Binder Design Against the RNA Polymerase Subunit RPABC2

The target was a probable RPABC2, a small subunit shared by eukaryotic RNA polymerases I, II and III.

Target sequence: MSSDNEAGNDSYSMSEDSNNEDLVIDYYDDLGVDNYIEEKEIKGDDRTTTRFMTKYEKARVLGTRALQISMNAPVFVPLNGMTDALEIAMAELKAGKIPFIIRRRLPNGSYEDWKVSELIVE

The starting design was a 93-residue minibinder: SSYDITMEVIYKSENLIIFKVVFNGKPYYVVLIRLSPKGKPIIKVIQPREGKRLDVAVVDEEGEIREISPGVDEEEVRKLVKEFRKRVEKYLQ

Co-folded model of the target and the binder:
């Protein structure tokens, strides 16, 4: 099932969210099948959006990660007595240990993928 | 009313409340998250899917949708958020 359903990776890149542990936070990334408009990924230094994680992106990342932690997912930082899921997710975010990719869709139909670890978190 | 909504708190802490929500027969996770000490909560709507969770929407402190995933029925999400906010009004201060 998982090997024959790389259909969720409609990009022509090597990245597959089923194979690299990185979660792309975008509804249509997992399926890809219903997106008939060929979207062009803007890669690397061609990306033009801000290097700062926006408030709403931060809420998306922390909300999803805190949900995972509340359901007993393994954590990627020393707990040091922390028991609160949001506190733990925040510590992971500051340590650059959250393996998520944020997809920013642009008005022209292209998109940029930003690893959470490469964004500046205020 | 014609809105079929059920809600269960599945996690609660000082700055984070997670609900399992069924709205019109569809399951969601709805996350109330306070990112700053004195700010109002932001609402994140997540639709569970086999093995994965998909972001549906992020709703700002005033109840306006700031981000919504492509292809999502925006009108249905607006109704969900409106009904959800009424039920959690005490947590939105």
């Amino acid at each position: 099932m998982s090997s024959d359903n790389e259909a969720g990776n409609d990009s022509y890149s090597m990245s597959e969210d089923s194979n690299n542990e990185d979660l792309v936070i975008d509804y249509y990334d997992d399926l890809g099948v219903d997106n008939y408009i060929e979207e062009k990924e803007i890669k690397g230094d061609d990306r033009t959006t801000t290097r700062f994680m926006t408030k709403y992106e931060k809420a998306r990342v922390l909300g999803t990660r805190a949900l995972q932690i509340s359901m007993n997912a393994p954590v990627f930082v020393p707990l040091n007595g922390m028991t609160d899921a949001l506190e733990i997710a925040m510590a992971e975010l500051k340590a650059g240990k959250i393996p998520f990719i944020i997809r920013r869709r642009l008005p022209n139909g292209s998109y940029e993928d930003w690893k959470v670890s490469e964004l500046i978190v205020e | 009313s014609s809105y079929d909504i059920t809600m269960e708190v599945i996690y609660k802490s000082e700055n984070l409340i997670i609900f399992k929500v069924v709205f019109n027969g569809k399951p969601y996770y709805v996350v109330l998250i306070r990112l700053s000490p004195k700010g109002k909560p932001i609402i994140k709507v997540i639709q569970p899917r086999e093995g994965k969770r998909l972001d549906v929407a992020v709703v700002d402190e005033e109840g306006e949708i700031r981000e919504i995933s492509p292809g999502v029925d925006e009108e249905e999400v607006r109704k969900l958020v409106k009904e959800f906010r009424k039920r959690v009004e005490k947590y939105l201060q």

The site centered on the target's helical stretch from Lys55 to Met71, flanked by residues around Tyr28 and Asp84, and the binder faced it with strands and loops. All structures and binding effects here were computed, not measured. Each candidate was built on the reference, the best design up to that point, and compared with it. Mutations always refer to the binder.

1. Per the model, isoleucine 46 to tryptophan with proline 70 to glycine probably lowered affinity. In the reference, Ile46 on strand 4 grazed the target's Thr64 and Leu67, while Pro70, in a loop, rested against target Tyr28. The candidate could not be placed reliably. A bulky indole may have crowded the helix, or glycine may have loosened the loop. Neither mutation was kept.

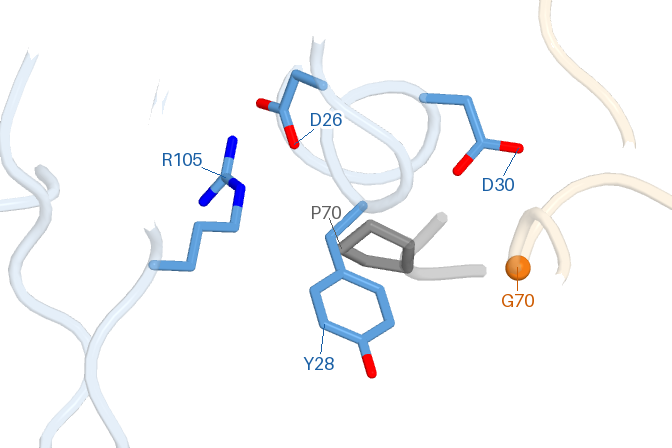
Proline 70 to glycine near target Asp26, Tyr28, Asp30 and Arg105, with the old side chain gray, the new one orange and target residues blue. These views use one predicted model apiece and draw its polar contacts as dashes; the text follows the consensus of the predictions, so the two can differ.

2. In the variant with arginine 49 to lysine, glutamate 67 to aspartate and proline 70 to glutamate, the predicted interaction was strengthened. Glu70 traded proline's contact with target Tyr28 for a salt bridge to target Arg105. Asp67 still paired with target Arg60, and Lys49 stayed marginal. Elsewhere, the binder's Ile46 settled against target Thr64 and Leu67, while its Lys44 lost hydrogen bonds. The new charge pair may have helped, but was not tested alone. This candidate became the reference.

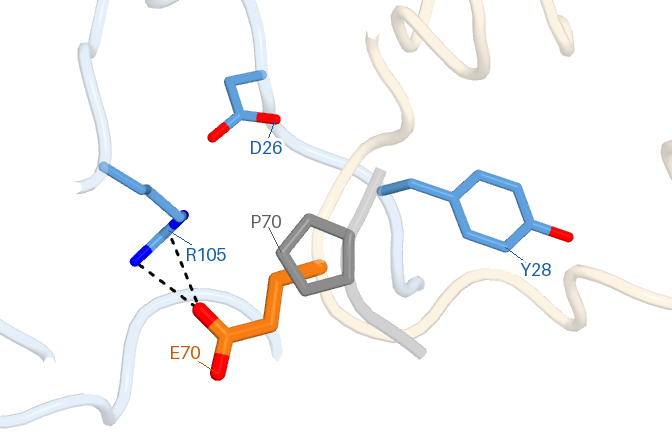
Proline 70 to glutamate, with target Asp26, Tyr28 and Arg105.

3. As a result of tyrosine 29 to tryptophan and arginine 66 to glutamate, predicted affinity decreased sharply. Trp29, on strand 3, still met target Leu67 and Met71, and Glu66, on strand 6, still met target Tyr56. The binder's Arg53 lost touch with Leu67 and its Asp67 fitted less closely against target Arg60, but such small shifts hardly explained so large a drop. The reference stood.

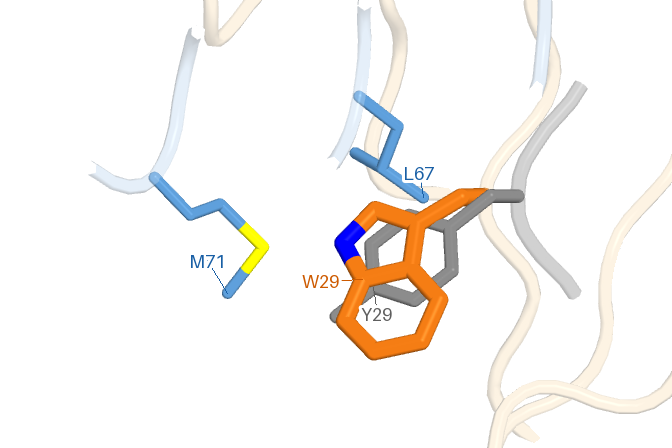
Tyrosine 29 to tryptophan, with target Leu67 and Met71.

4. The next mutations were serine 13 to lysine and valine 72 to isoleucine, and the computed verdict was strongly destabilizing for binding. Ser13, on strand 1, had hydrogen-bonded to target Asp84, and the loop residue Val72 had touched target Tyr28. No dependable complex emerged. Although lysine complements aspartate in charge, it may have been too long to replace a short hydroxyl contact. Both mutations were dropped.

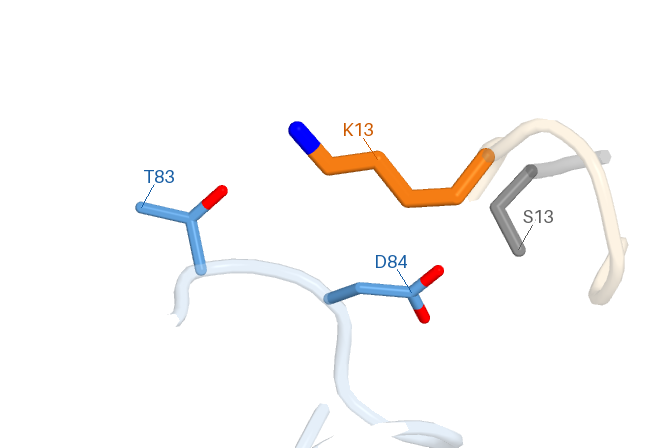
Serine 13 to lysine, with target Thr83 and Asp84.

5. After arginine 66 to asparagine and aspartate 67 to tyrosine, modelled binding deteriorated markedly. Asn66 remained against target Tyr56. Tyr67 gave up the salt bridge to target Arg60, though it still touched that residue and hydrogen-bonded to target Asp30. The binder shifted, restoring its Lys44 hydrogen bonds but pulling its Ile46 off target Thr64 and Leu67. That displacement may have cost more than the new bonds repaid. The reference was unchanged.

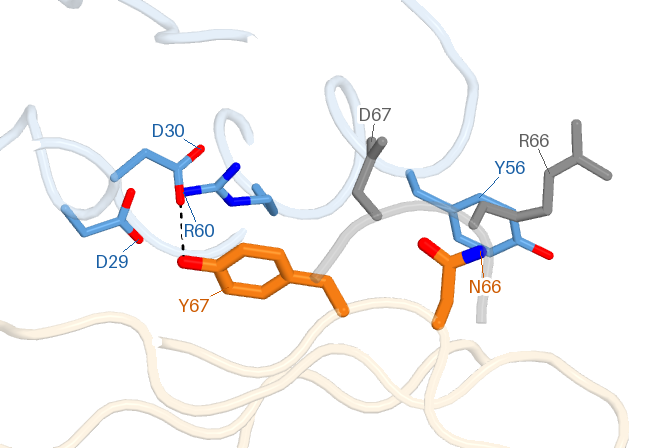
Aspartate 67 to tyrosine and arginine 66 to asparagine, with target Asp29, Asp30, Tyr56 and Arg60.

6. With tyrosine 29 to asparagine and glutamate 61 to asparagine, predicted binding trailed far behind that of the reference. Tyr29 had covered target Leu67 and Met71, and Glu61, in a loop, had formed a salt bridge with target Lys55. The candidate's position on the target was uncertain. Small, neutral asparagine offers neither a broad nonpolar face nor a charge, so either loss could have mattered. The pair was discarded.

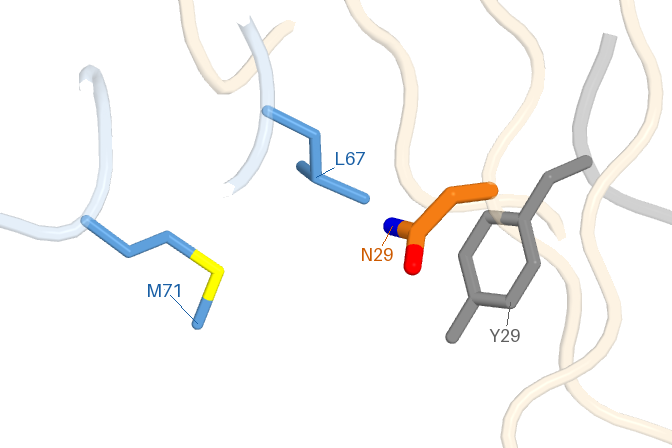
Tyrosine 29 to asparagine, with target Leu67 and Met71.

7. Tyrosine 11 to phenylalanine with lysine 44 to arginine probably lowered affinity greatly, according to the model, which found no trustworthy arrangement. Tyr11, on strand 1, had lain against target Ser70 and Ala85 and hydrogen-bonded to Asp84 and the Ala85 backbone. Phenylalanine lacks the hydroxyl for such bonds. Lys44, on strand 4, had already sat near the like charge of target Arg60, where a bulkier cation may have fitted worse. Neither was retained.

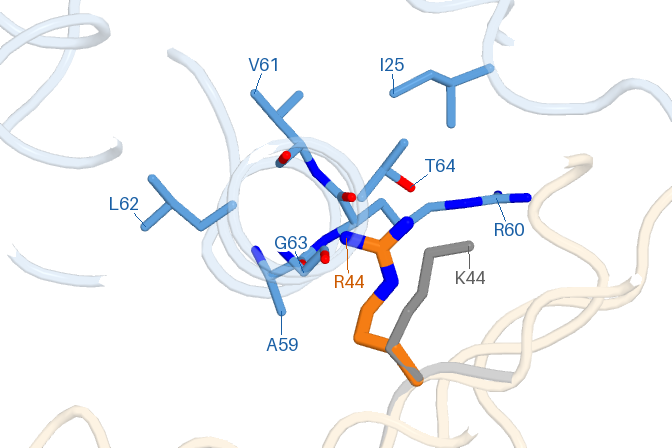
Lysine 44 to arginine, laid onto the reference pose, with target Ile25 and Ala59 through Thr64.

8. In the variant with glutamine 47 to leucine and aspartate 55 to tyrosine, the predicted interaction was severely weakened, leaving the docking unresolved. Gln47, on strand 4, had made no lasting target contact. Asp55, on strand 5, had touched target Ile25 and formed a salt bridge with Arg60. Replacing that compact acid with a large neutral ring was the likelier cause, though not an isolated one. The reference stayed.

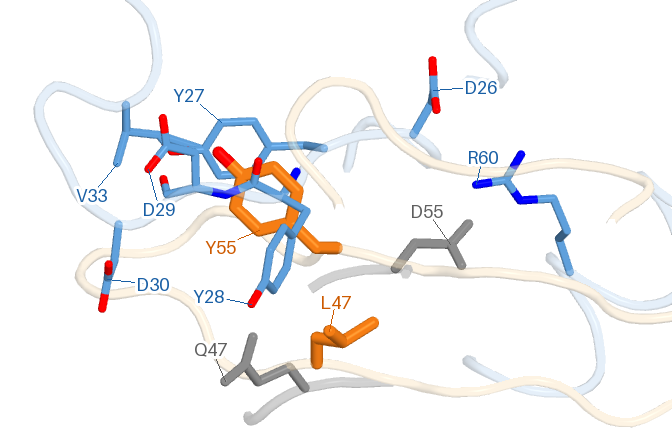
Aspartate 55 to tyrosine and glutamine 47 to leucine, laid onto the reference pose, with target Asp26 through Asp30 and Arg60.

9. Following leucine 35 to glutamate and glycine 71 to tyrosine, computed affinity decreased steeply, and no credible binding mode remained. The loop residue Leu35 had leaned on target Ala59, whose methyl group offers a carboxylate nothing. Gly71 had no stable target contact, but tyrosine could have restricted its loop's shape. Both were set aside.

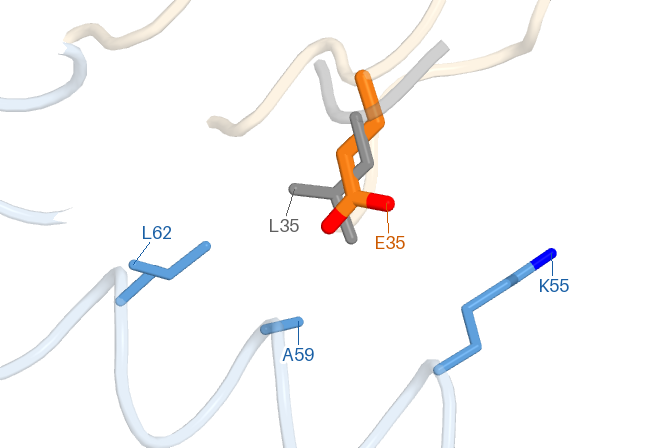
Leucine 35 to glutamate, laid onto the reference pose, with target Lys55, Ala59 and Leu62.

10. Arginine 53 to leucine and leucine 54 to lysine, both on strand 5, were predicted to stabilize binding. Leu53 kept arginine's contact with target Leu67, now pairing two nonpolar side chains. Lys54 gave up leucine's contacts with target Tyr27 and Tyr28. The binder's Lys44 regained hydrogen bonds to target Thr64 and the Arg60 backbone, while its Val58 left target Tyr56. A better hydrophobic match at Leu67 may have outweighed the losses. This became the reference.

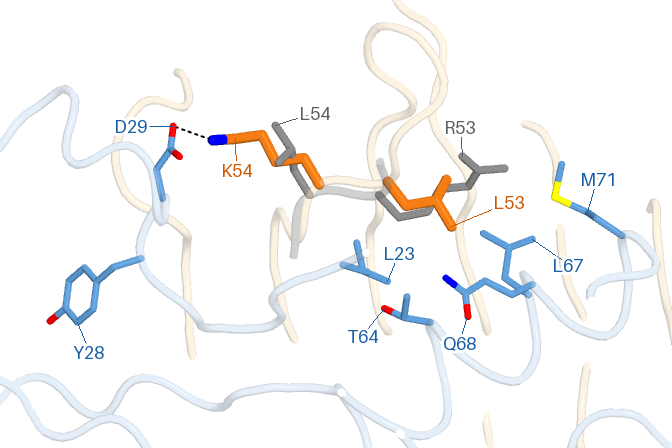
Arginine 53 to leucine and leucine 54 to lysine, with target residues including Tyr28, Thr64, Leu67 and Met71.

11. After isoleucine 42 to leucine and aspartate 67 to glutamate, modelled binding improved. Leu42, on strand 4, held target Lys55 and Ala59 but released Tyr56. Asp67 had by now only brushed target Arg60, whereas the longer, original glutamate restored the salt bridge and reached Tyr56. The binder's Leu35 and Val58 also gained contact with target Lys58 and Tyr56, respectively. Either mutation may have improved the seating, and both were carried forward.

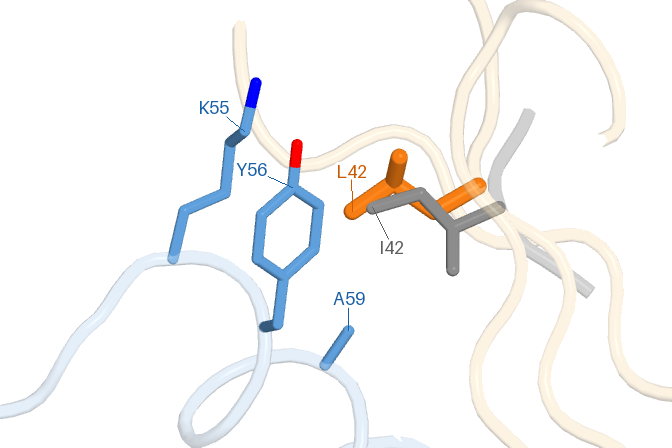
Isoleucine 42 to leucine, with target Lys55, Tyr56 and Ala59.

12. With proline 27 to leucine and aspartate 55 to proline, predicted binding fell far below that of the reference, and the complex was poorly defined. Pro27, on strand 3, had made no persistent target contact. Asp55 had paired with target Arg60 and hydrogen-bonded to Thr64. Proline can replace neither interaction and tends to disrupt strands. As in candidate 8, losing this acid was a plausible cause. Neither mutation was adopted.

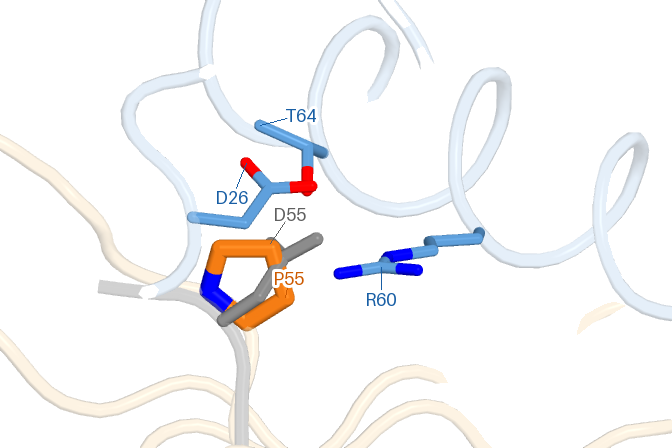
Aspartate 55 to proline, laid onto the reference pose, with target Asp26, Arg60 and Thr64.

13. Per the model, lysine 44 to serine with isoleucine 68 to leucine probably boosted affinity. Lys44 had hydrogen-bonded to target Thr64 and the Arg60 backbone, while Ser44 only skimmed Ala59 and Arg60. Position 68, on strand 6, stayed clear of the target, but the binder's neighboring Ser69 gained a hydrogen bond to Arg60. Removing a long cation beside that arginine may have been worth the lost bonds, consistent with candidate 7. This became the reference.

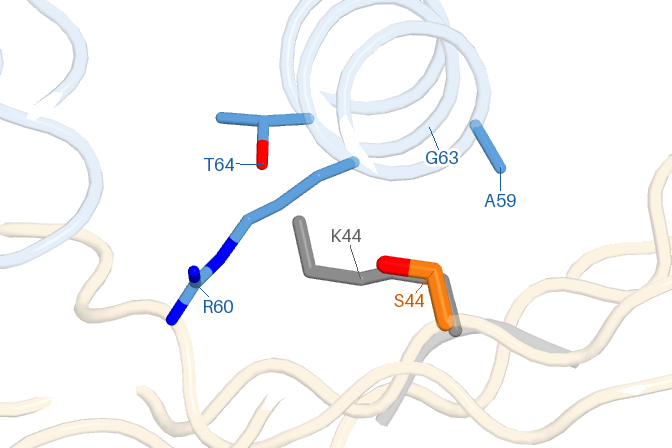
Lysine 44 to serine, with target Ala59, Arg60, Gly63 and Thr64.

14. In the variant with glutamate 67 to glycine and glutamate 70 to lysine, the predicted interaction was preserved. Gly67 lost the contact with target Tyr56 and the salt bridge to Arg60, but also escaped the like charge of target Glu57. Lys70 exchanged a salt bridge with target Arg105 for one with Glu39 and made a backbone hydrogen bond to target Asp26. Gains and losses may have cancelled, and neither glutamate appeared indispensable. The reference was retained.

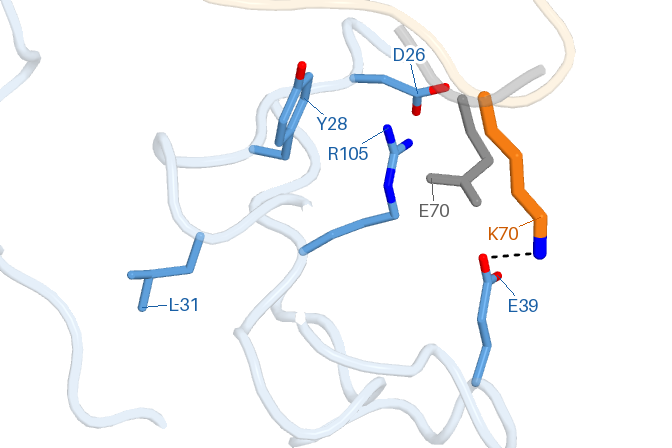
Glutamate 70 to lysine, with target Asp26, Tyr28, Leu31, Glu39 and Arg105.

15. With lysine 49 to arginine and arginine 66 to methionine, computed affinity held. Neither residue at position 49 engaged the target steadily. Met66 lay against target Tyr56 as arginine had, although the binder's Ser69 lost its bond to target Arg60. Together with candidates 3 and 5, this suggested that position 66 needed a long aliphatic stretch more than a positive charge. The reference again stood.

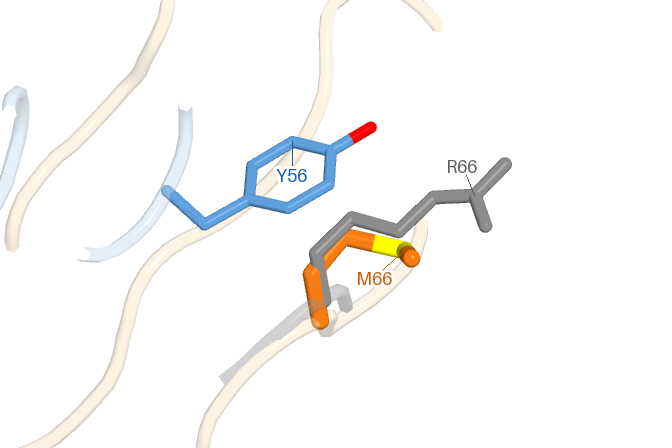
Arginine 66 to methionine, with target Tyr56.

16. Serine 13 to histidine, tyrosine 29 to glycine and leucine 35 to tyrosine were together predicted to be highly destabilizing for binding. The original residues had engaged target Asp84, Leu67 with Met71, and Lys58 with Ala59, respectively. The model could not settle on a placement. Glycine removed an aromatic face and the other two added bulk, so any of them could have been responsible. None was kept.

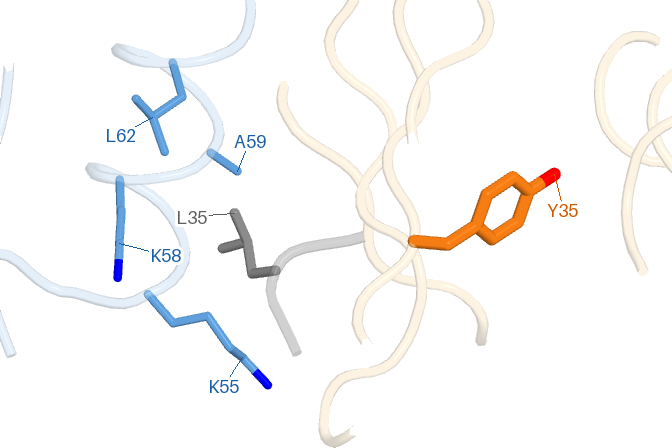
Leucine 35 to tyrosine, laid onto the reference pose, with target Lys55, Lys58, Ala59 and Leu62.

Candidate 13 was the best design overall, with a confidently modelled interface and predicted binding far better than at the start. It carried Leu42, Ser44, Lys49, Leu53, Lys54, Leu68 and Glu70.

Final sequence: SSYDITMEVIYKSENLIIFKVVFNGKPYYVVLIRLSPKGKPLISVIQPKEGKLKDVAVVDEEGEIRELSEGVDEEEVRKLVKEFRKRVEKYLQ

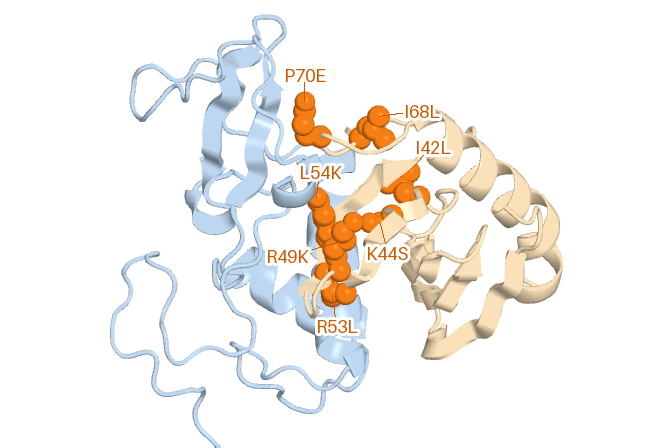
The final complex, with the target pale blue, the binder pale orange and side chains that differ from the start as orange spheres.

Since mutations never came singly, the lessons for each position remain inferences. The predictions favored nonpolar cover along the target helix: binder Leu35 and Leu42 at Ala59, Leu16 and Ile33 near Leu86, and Ile18, Tyr29, Ile46 and Leu53 around Leu67. They also favored the hydroxyl-bearing Tyr11 and Ser13 at target Asp84, an acid at position 55 for target Arg60, a small neutral residue at 44, and a long side chain at 66 against target Tyr56. Glu61, Glu67 and Glu70 supplied further salt bridges, though the last two could be replaced together. The changes to avoid, as modelled, were replacing Tyr11, Tyr29, Leu35 or Asp55, enlarging Ser13 or Ile46, and placing arginine at 44 or tyrosine at 67.